Substitutions in a minibinder against a GSKIP domain-containing protein

The starting design was a 91-residue helical minibinder that sat mainly with its second and fourth helices against a GSKIP domain-containing protein from Pancrustacea. Every structure and every effect on binding described here was computed, not measured.

Target sequence: MSCEEEKVLCKEQWRSEANAVIQDVSSGLLSAAVSEVLEITDGGIYINVSTLEGNKYCIELSPNGFAIVGNGFDVRDLKEKQYFETPYSLLDSLSPMYRENFYKQLSSKLEEVQKQRD

Starting binder: SSPAEDPRILTIGLLPYQPLFLQILSVPDPERRAEALQGQIRIYRAYEARKREIERLRRAGEITDEQAVNRLGEARIQIYTDLRRLAKEAN

Structure prediction before any mutation:
Amino acid sequence: MSCEEEKVLCKEQWRSEANAVIQDVSSGLLSAAVSEVLEITDGGIYINVSTLEGNKYCIELSPNGFAIVGNGFDVRDLKEKQYFETPYSLLDSLSPMYRENFYKQLSSKLEEVQKQRD
Amino acid sequence: SSPAEDPRILTIGLLPYQPLFLQILSVPDPERRAEALQGQIRIYRAYEARKREIERLRRAGEITDEQAVNRLGEARIQIYTDLRRLAKEAN
């Protein structure tokens, strides 16, 4: 009767947010895609990633943030979850090549900015 | 030094919003780039203040743990939206 919604996002909004995340991180990964096996709910969505090292993970995106839920695509075989505020910090923890790709890009851009001052 | 080279700005930009920071660093006009970096700092500080307030309400028993989780999730999505808009407007 009173306030009905305590949902962070609906299914469509979770998919939209996941797609934005995928777009942001894909340059540092072999692949990233929303799971077509694990259901999208009002409580979140699952993203399958393959790192540049070739490792596969299933990541949960929910109101709690980002968590690794599986050591493979489309699986939720991990009992204990560690939540990260962003996909970037999660991927930094899992993939040295993801982290190195970011620092390479950062160094290149900072060099360009420094040249503008010279 | 310029705002783009301020260690505090670089540290904030290397926090959880890495791709958006790189996008702002790609802005060619130094004045617009500096303004965008300052905008990023303001948005991040507002987000941190929002998180602190939500946690205060939870500790005080004014909201449930579930309500706190949901409000933190909303704040997280909102800062992402705000930073994306900032980066788009700066380019």

On binder helix 2, Gln18 and Pro19 met target Tyr88, while Phe21, Leu22 and Leu25 lay along the target helix bearing Phe102, Leu106 and Lys109. Binder helix 3 reached target Glu85, Val113 and Gln116. Helix 4 ran from the target loops around Val8 and Pro63 to its acidic Glu17 and Asp24. Below, residues belong to the binder unless assigned to the target, and the parent sequence is the best design at that point.

Trial 1, p.Lys51Gln + p.Ile77Met + p.Tyr80Asp, was predicted to impair binding severely. Lys51 had formed a salt bridge with target Glu85, Ile77 had rested against target Leu9 and Glu17, and Tyr80 had hydrogen-bonded to target Asp24 and Tyr88. The variant could not be placed reliably, so repulsion between Asp80 and the acidic surface is only a guess.

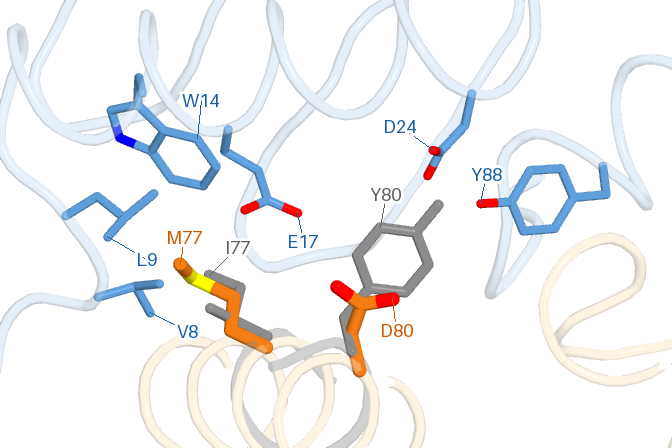
The substitutions p.Ile77Met + p.Tyr80Asp near target Leu9, Glu17, Asp24 and Tyr88, with old side chains gray, new ones orange and target residues blue. Dashes in these pictures mark polar contacts in a single prediction; a bond that most other predictions lack is treated as absent in the text.

In trial 2, p.Leu20Phe + p.Glu74Arg, the modelled interaction got stronger, and this became the parent sequence. Leu20 had lacked a steady partner, whereas Phe20 reached target Tyr88 from helix 2. Arg74 on helix 4 kept the contact with target Val8 and added a hydrogen bond to the backbone of target Lys7. A positive side chain plausibly suits that glutamate-rich loop, although neither substitution was tested alone.

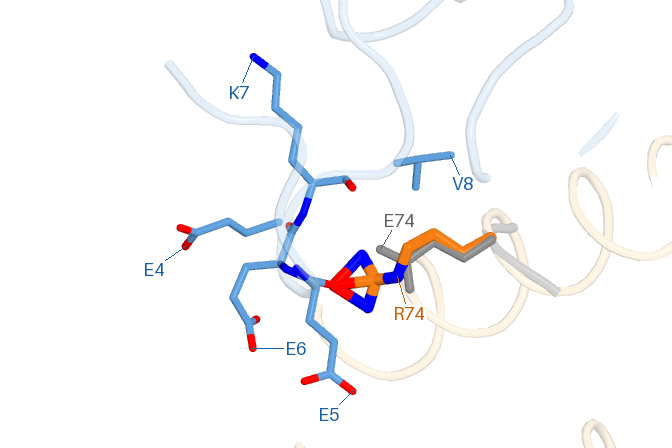
The p.Glu74Arg site beside target residues Glu4 to Val8.

Trial 3, p.Arg71Ala + p.Arg84Asp, was predicted to be highly damaging. Position 71 had no lasting contact before or after. Arg84, which in this parent sequence paired with target Glu17, lost its salt bridge. Reversing a charge beside an acidic patch seems the likelier cause.

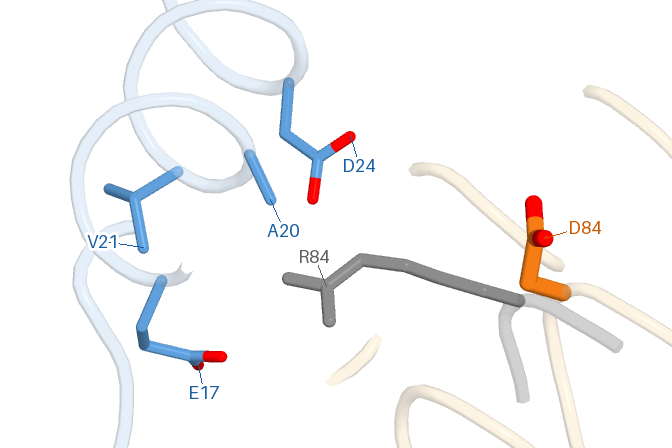
The p.Arg84Asp site with target Glu17, Ala20 and Asp24.

With p.Pro3Leu + p.Pro19His + p.Arg84Ala, trial 4 was predicted to bind far worse. Residue 3, in the N-terminal loop, shifted from target Gln114 to Val113, and residue 19 from target Tyr88 to Asp24. Ala84 could not replace the salt bridge to target Glu17. That loss may have mattered, but so may the removal of either proline.

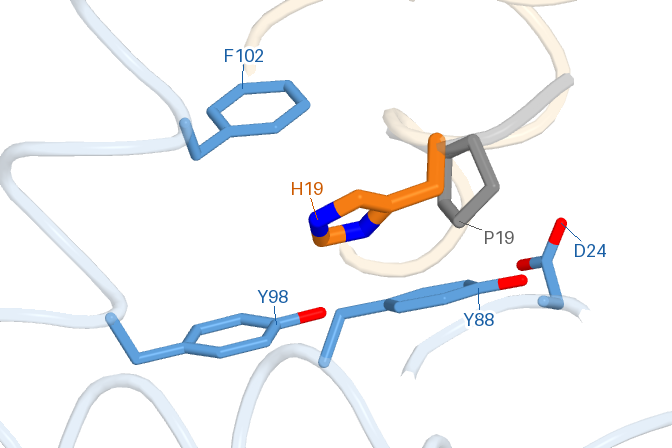
The p.Pro19His site with target Asp24 and Tyr88.

Trial 5, p.Ala4Ser + p.Leu22His, weakened the modelled interaction. Ala4 had only grazed the target from its loop, and serine made no steady contact. His22 kept target Gln105 and Leu106 but exchanged target Phe102 for Lys109, suggesting that a polar ring fits this largely hydrophobic patch less well than leucine.

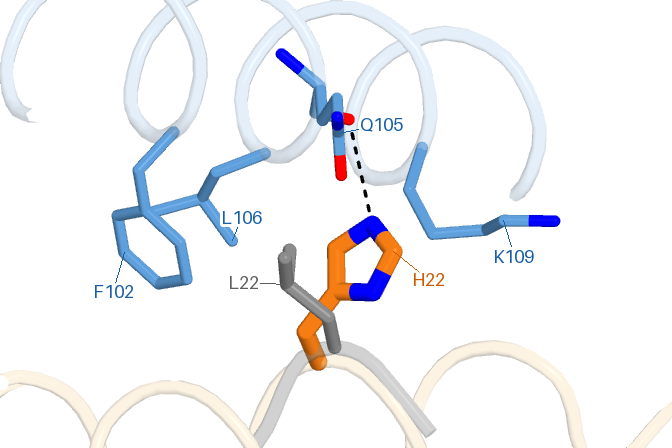
The p.Leu22His site with target Phe102, Gln105, Leu106 and Lys109.

The single substitution of trial 6, p.Gln18Arg, was predicted to improve binding and was carried forward. In the parent sequence Gln18 had leaned only on target Phe102. Arginine retained that contact, reached target Tyr88 and formed a salt bridge with target Asp92. Its long stem and charged tip probably suited a site where aromatic rings adjoin an acid.

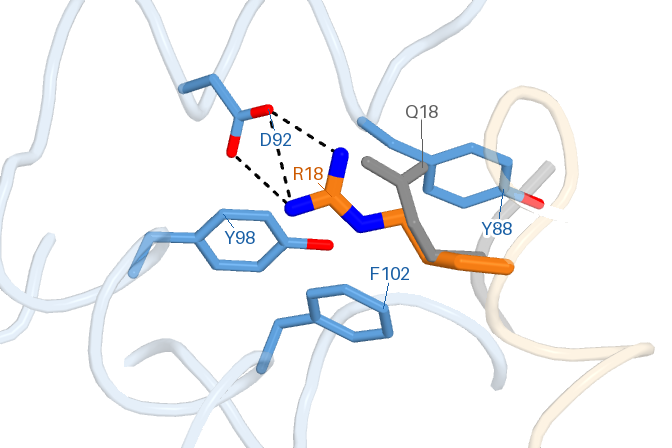
The p.Gln18Arg site with target Tyr88, Asp92 and Phe102.

Trial 7, p.Pro16Val + p.Ile77Leu + p.Arg84Gln, was predicted to bind worse. Residue 16 on helix 1 still only brushed the target, and Leu77 kept the partners of isoleucine. The clearest difference was at Gln84, which gave up the salt bridge to target Glu17 for a glancing contact with target Ala20, again pointing to a role for the charge.

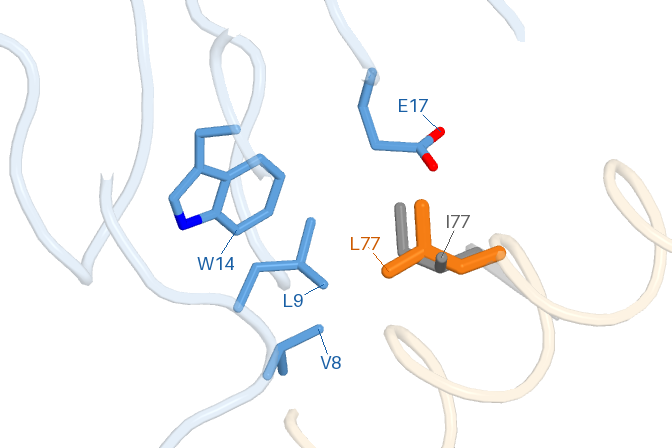
The p.Ile77Leu site with target Leu9, Trp14 and Glu17.

In trial 8, p.Tyr80Ile was predicted to be tolerated, and the parent sequence stayed as it was. Residue 80 moved from target Tyr88 to Phe66, Phe20 settled against target Asp24 and Tyr88, and the Pro16 backbone hydrogen-bonded to target Thr86. Contacts lost by Leu15, Arg18 and Pro19 may have offset those gains.

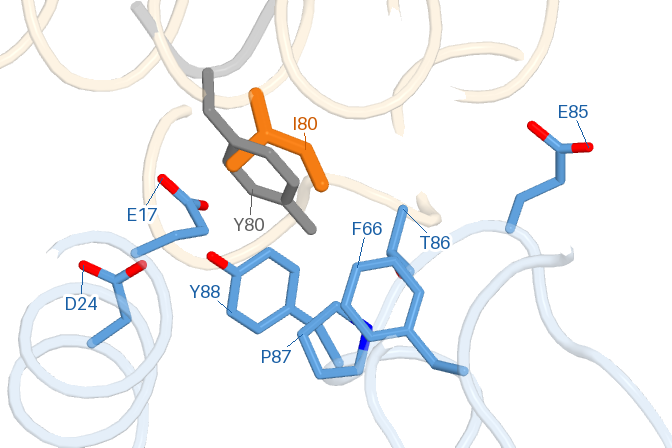
The p.Tyr80Ile site with target Asp24, Phe66 and Tyr88.

For trial 9, p.Leu25Val + p.Arg74Leu + p.Ile77Val, the modelled interaction got much weaker. Val25 still met target Lys109 and Leu110. Leu74, however, could not make arginine's hydrogen bonds to the backbone of target Glu5 and Lys7, and the shorter Val77 no longer reached target Glu17. A looser hold by helix 4 is a reasonable reading.

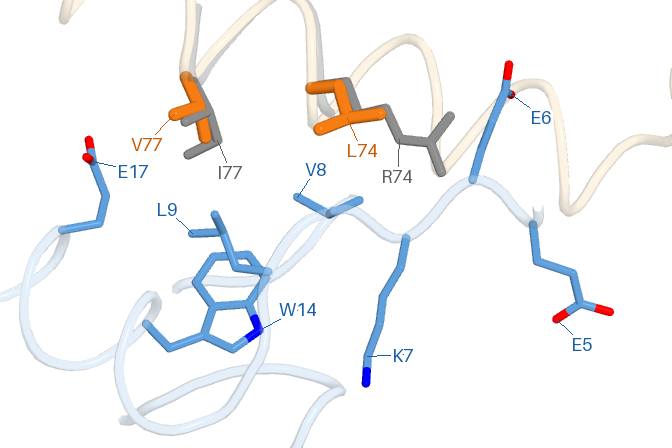
The p.Arg74Leu + p.Ile77Val sites with target Glu5 to Leu9 and Glu17.

Trial 10 combined p.Arg33His + p.Lys51Ser and was predicted to impair binding greatly. Arg33 had lain against target Val113 and Lys51 had paired with target Glu85, and neither shorter replacement kept a steady contact. Helix 3 appears to need long side chains to reach the target from at least one of these positions.

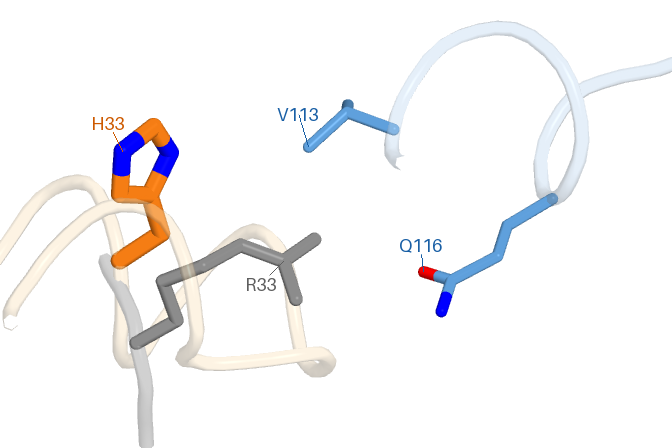
The p.Arg33His site with target Val113 and Gln116.

Trial 11, p.Arg76Met + p.Tyr80Ile, left predicted binding about the same and was not kept. On helix 4, Met76 lost arginine's hydrogen bond to the backbone of target Pro63 but lay across target Gly65, Phe66 and Glu85. Ile80 again found target Phe66. The added packing may have compensated for the missing bond.

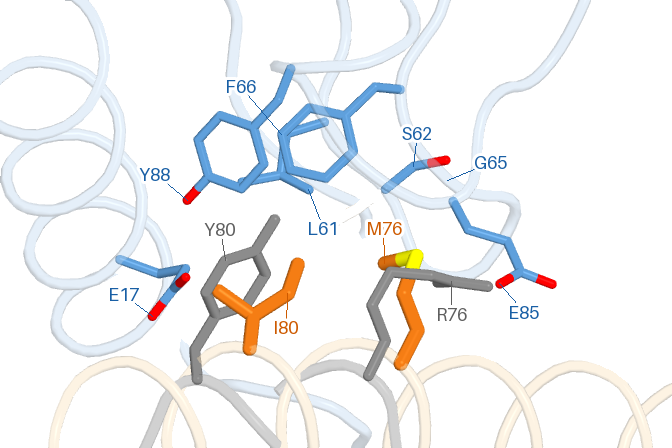
The p.Arg76Met + p.Tyr80Ile sites with target Gly65, Phe66, Glu85 and Tyr88.

In trial 12, p.Ile12Val + p.Arg76Met was predicted to be neutral, leaving the parent sequence in place. Residue 12 on helix 1 had no regular partner in either form. Met76 touched only target Gly65, so the hydrogen bond to target Pro63 looked dispensable even without extra packing.

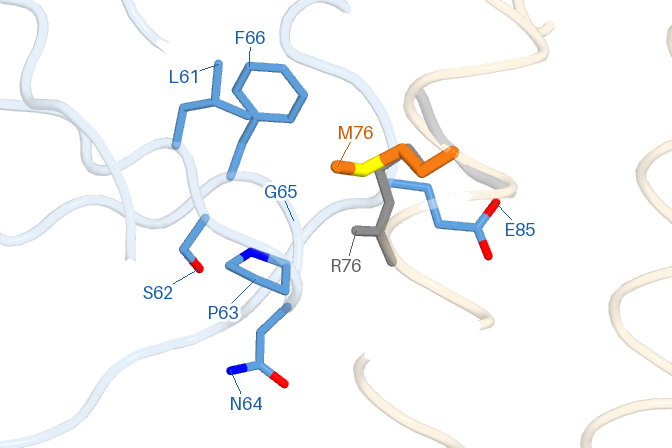
The p.Arg76Met site with target Pro63, Gly65 and Phe66.

Trial 13, p.Asn70Arg, made little difference to the modelled interaction and was not retained. The hydrogen bond from this helix 4 position moved from the backbone of target Glu6 to that of target Glu5, while contact with target Val8 persisted. It appears to have been an even exchange.

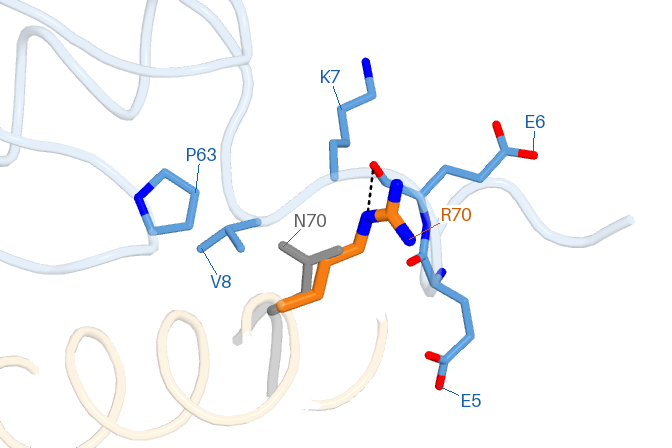
The p.Asn70Arg site with target Glu5, Glu6 and Val8.

Trial 14, p.Pro16Met + p.Arg18Gln + p.Tyr80Ile, was predicted to be advantageous and gave the new parent sequence. Where proline had scarcely reached the target, Met16 lay against target Glu85 and Thr86, with a backbone hydrogen bond to the latter. Gln18 lost the salt bridge to target Asp92 but kept target Tyr88 and Phe102, and Ile80 switched from target Tyr88 to Phe66. Since Ile80 alone had been neutral and arginine had earlier been favored at 18, Met16 is the likeliest contributor. It was never isolated, though, and the gain may depend on the combination.

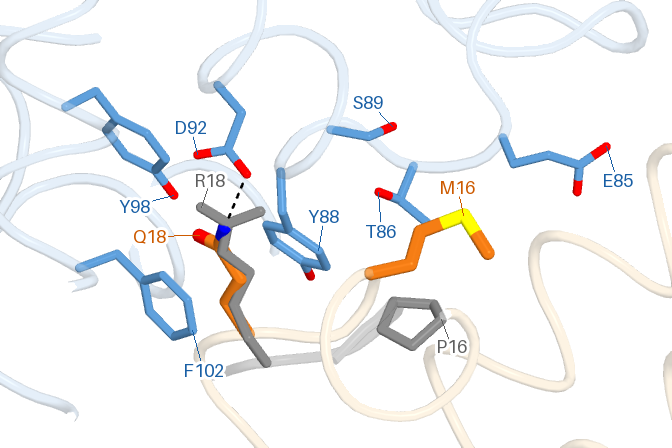
The p.Pro16Met + p.Arg18Gln sites with target Glu85, Thr86, Tyr88, Asp92 and Phe102.

Trial 15, p.Arg59Ala + p.Leu72His + p.Arg76Met, was predicted to be tolerated but was not adopted. Positions 59 and 72, on helices 3 and 4, made no steady contact either way. Arg76 by now also formed a salt bridge with target Glu85. Methionine gave up its polar bonds yet still covered target Gly65, Phe66 and Glu85, which apparently sufficed.

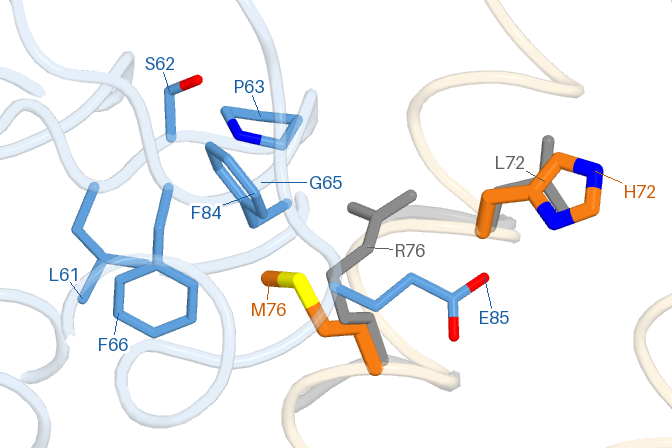
The p.Leu72His + p.Arg76Met sites with target Pro63, Gly65, Phe66 and Glu85.

With p.Pro19Ile + p.Arg76Lys in trial 16, the design was predicted to bind much worse. Ile19 kept target Tyr88 but lost target Asp24, and neighboring Gln18 came away from target Tyr88. Lys76 hydrogen-bonded to the backbone of target Asn64 instead of Pro63, losing the salt bridge and the contacts with target Gly65 and Phe66. Disturbed packing at either site could be responsible.

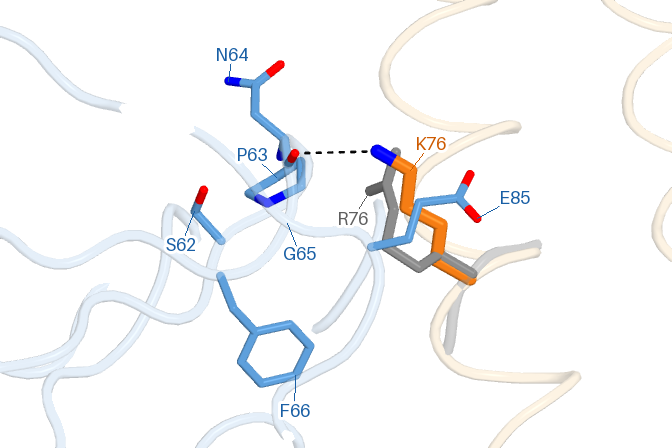
The p.Arg76Lys site with target Pro63 to Phe66 and Glu85.

Trial 17, p.Arg76Met alone, left the modelled interaction essentially unchanged, and the parent sequence stood. Methionine preserved the contacts with target Gly65, Phe66 and Glu85 without the hydrogen bond or salt bridge. This suggests that filling the space mattered more here than carrying a charge.

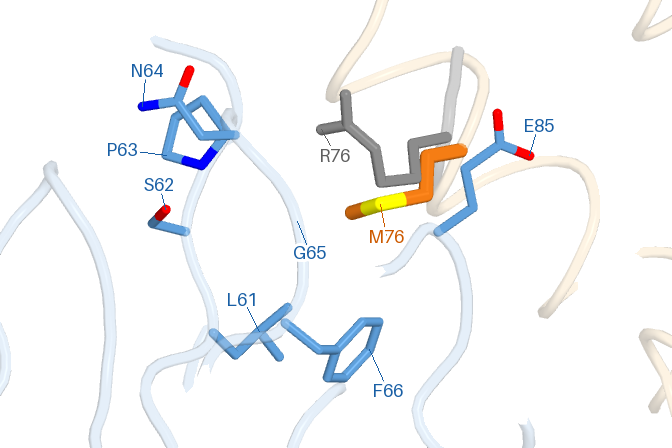
The p.Arg76Met site with target Pro63, Gly65, Phe66 and Glu85.

The best design overall came from trial 14 and was predicted to bind far better than the start, with a confidently modelled interface. It carried p.Pro16Met + p.Leu20Phe + p.Glu74Arg + p.Tyr80Ile, position 18 having returned to glutamine.

Final binder: SSPAEDPRILTIGLLMYQPFFLQILSVPDPERRAEALQGQIRIYRAYEARKREIERLRRAGEITDEQAVNRLGRARIQIITDLRRLAKEAN

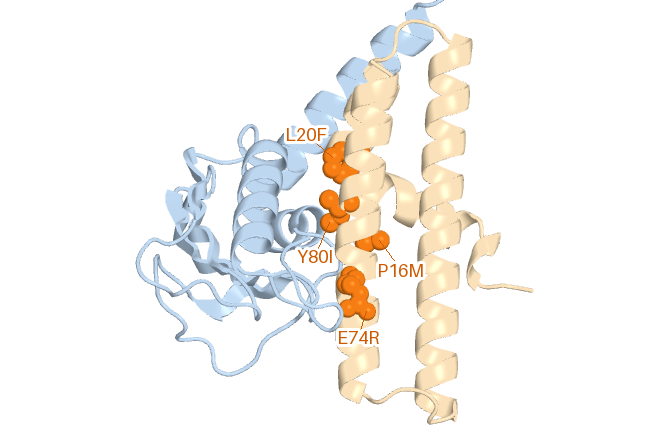
The whole final complex, with the target pale blue, the binder pale orange and side chains that differ from the start as orange spheres.

Against this target, the predictions favor a largely hydrophobic helix 2, with Pro19 and Phe20 at target Tyr88, and Phe21, Leu22 and Leu25 along the target helix from Phe102 to Lys109. Position 18 can take glutamine or arginine, with arginine preferred in the only direct comparison, and methionine at 16 appears to suit target Glu85 and Thr86. On helix 4 they favor arginine at 74 for the backbone of the target's acidic N-terminal loop, and at 84 for target Glu17 and Asp24. Between these, packing seems to count most, with arginine or methionine at 76, isoleucine at 77, and isoleucine or tyrosine at 80.

The warnings are less certain, because each comes from combined substitutions. The predictions disfavor acids at 80 or 84, removal of Arg74 or Arg84, histidine at 22, replacement of Pro19 or Ile77, and shortening Arg33 and Lys51 together. Nor do they support assuming that lysine can stand in for Arg76.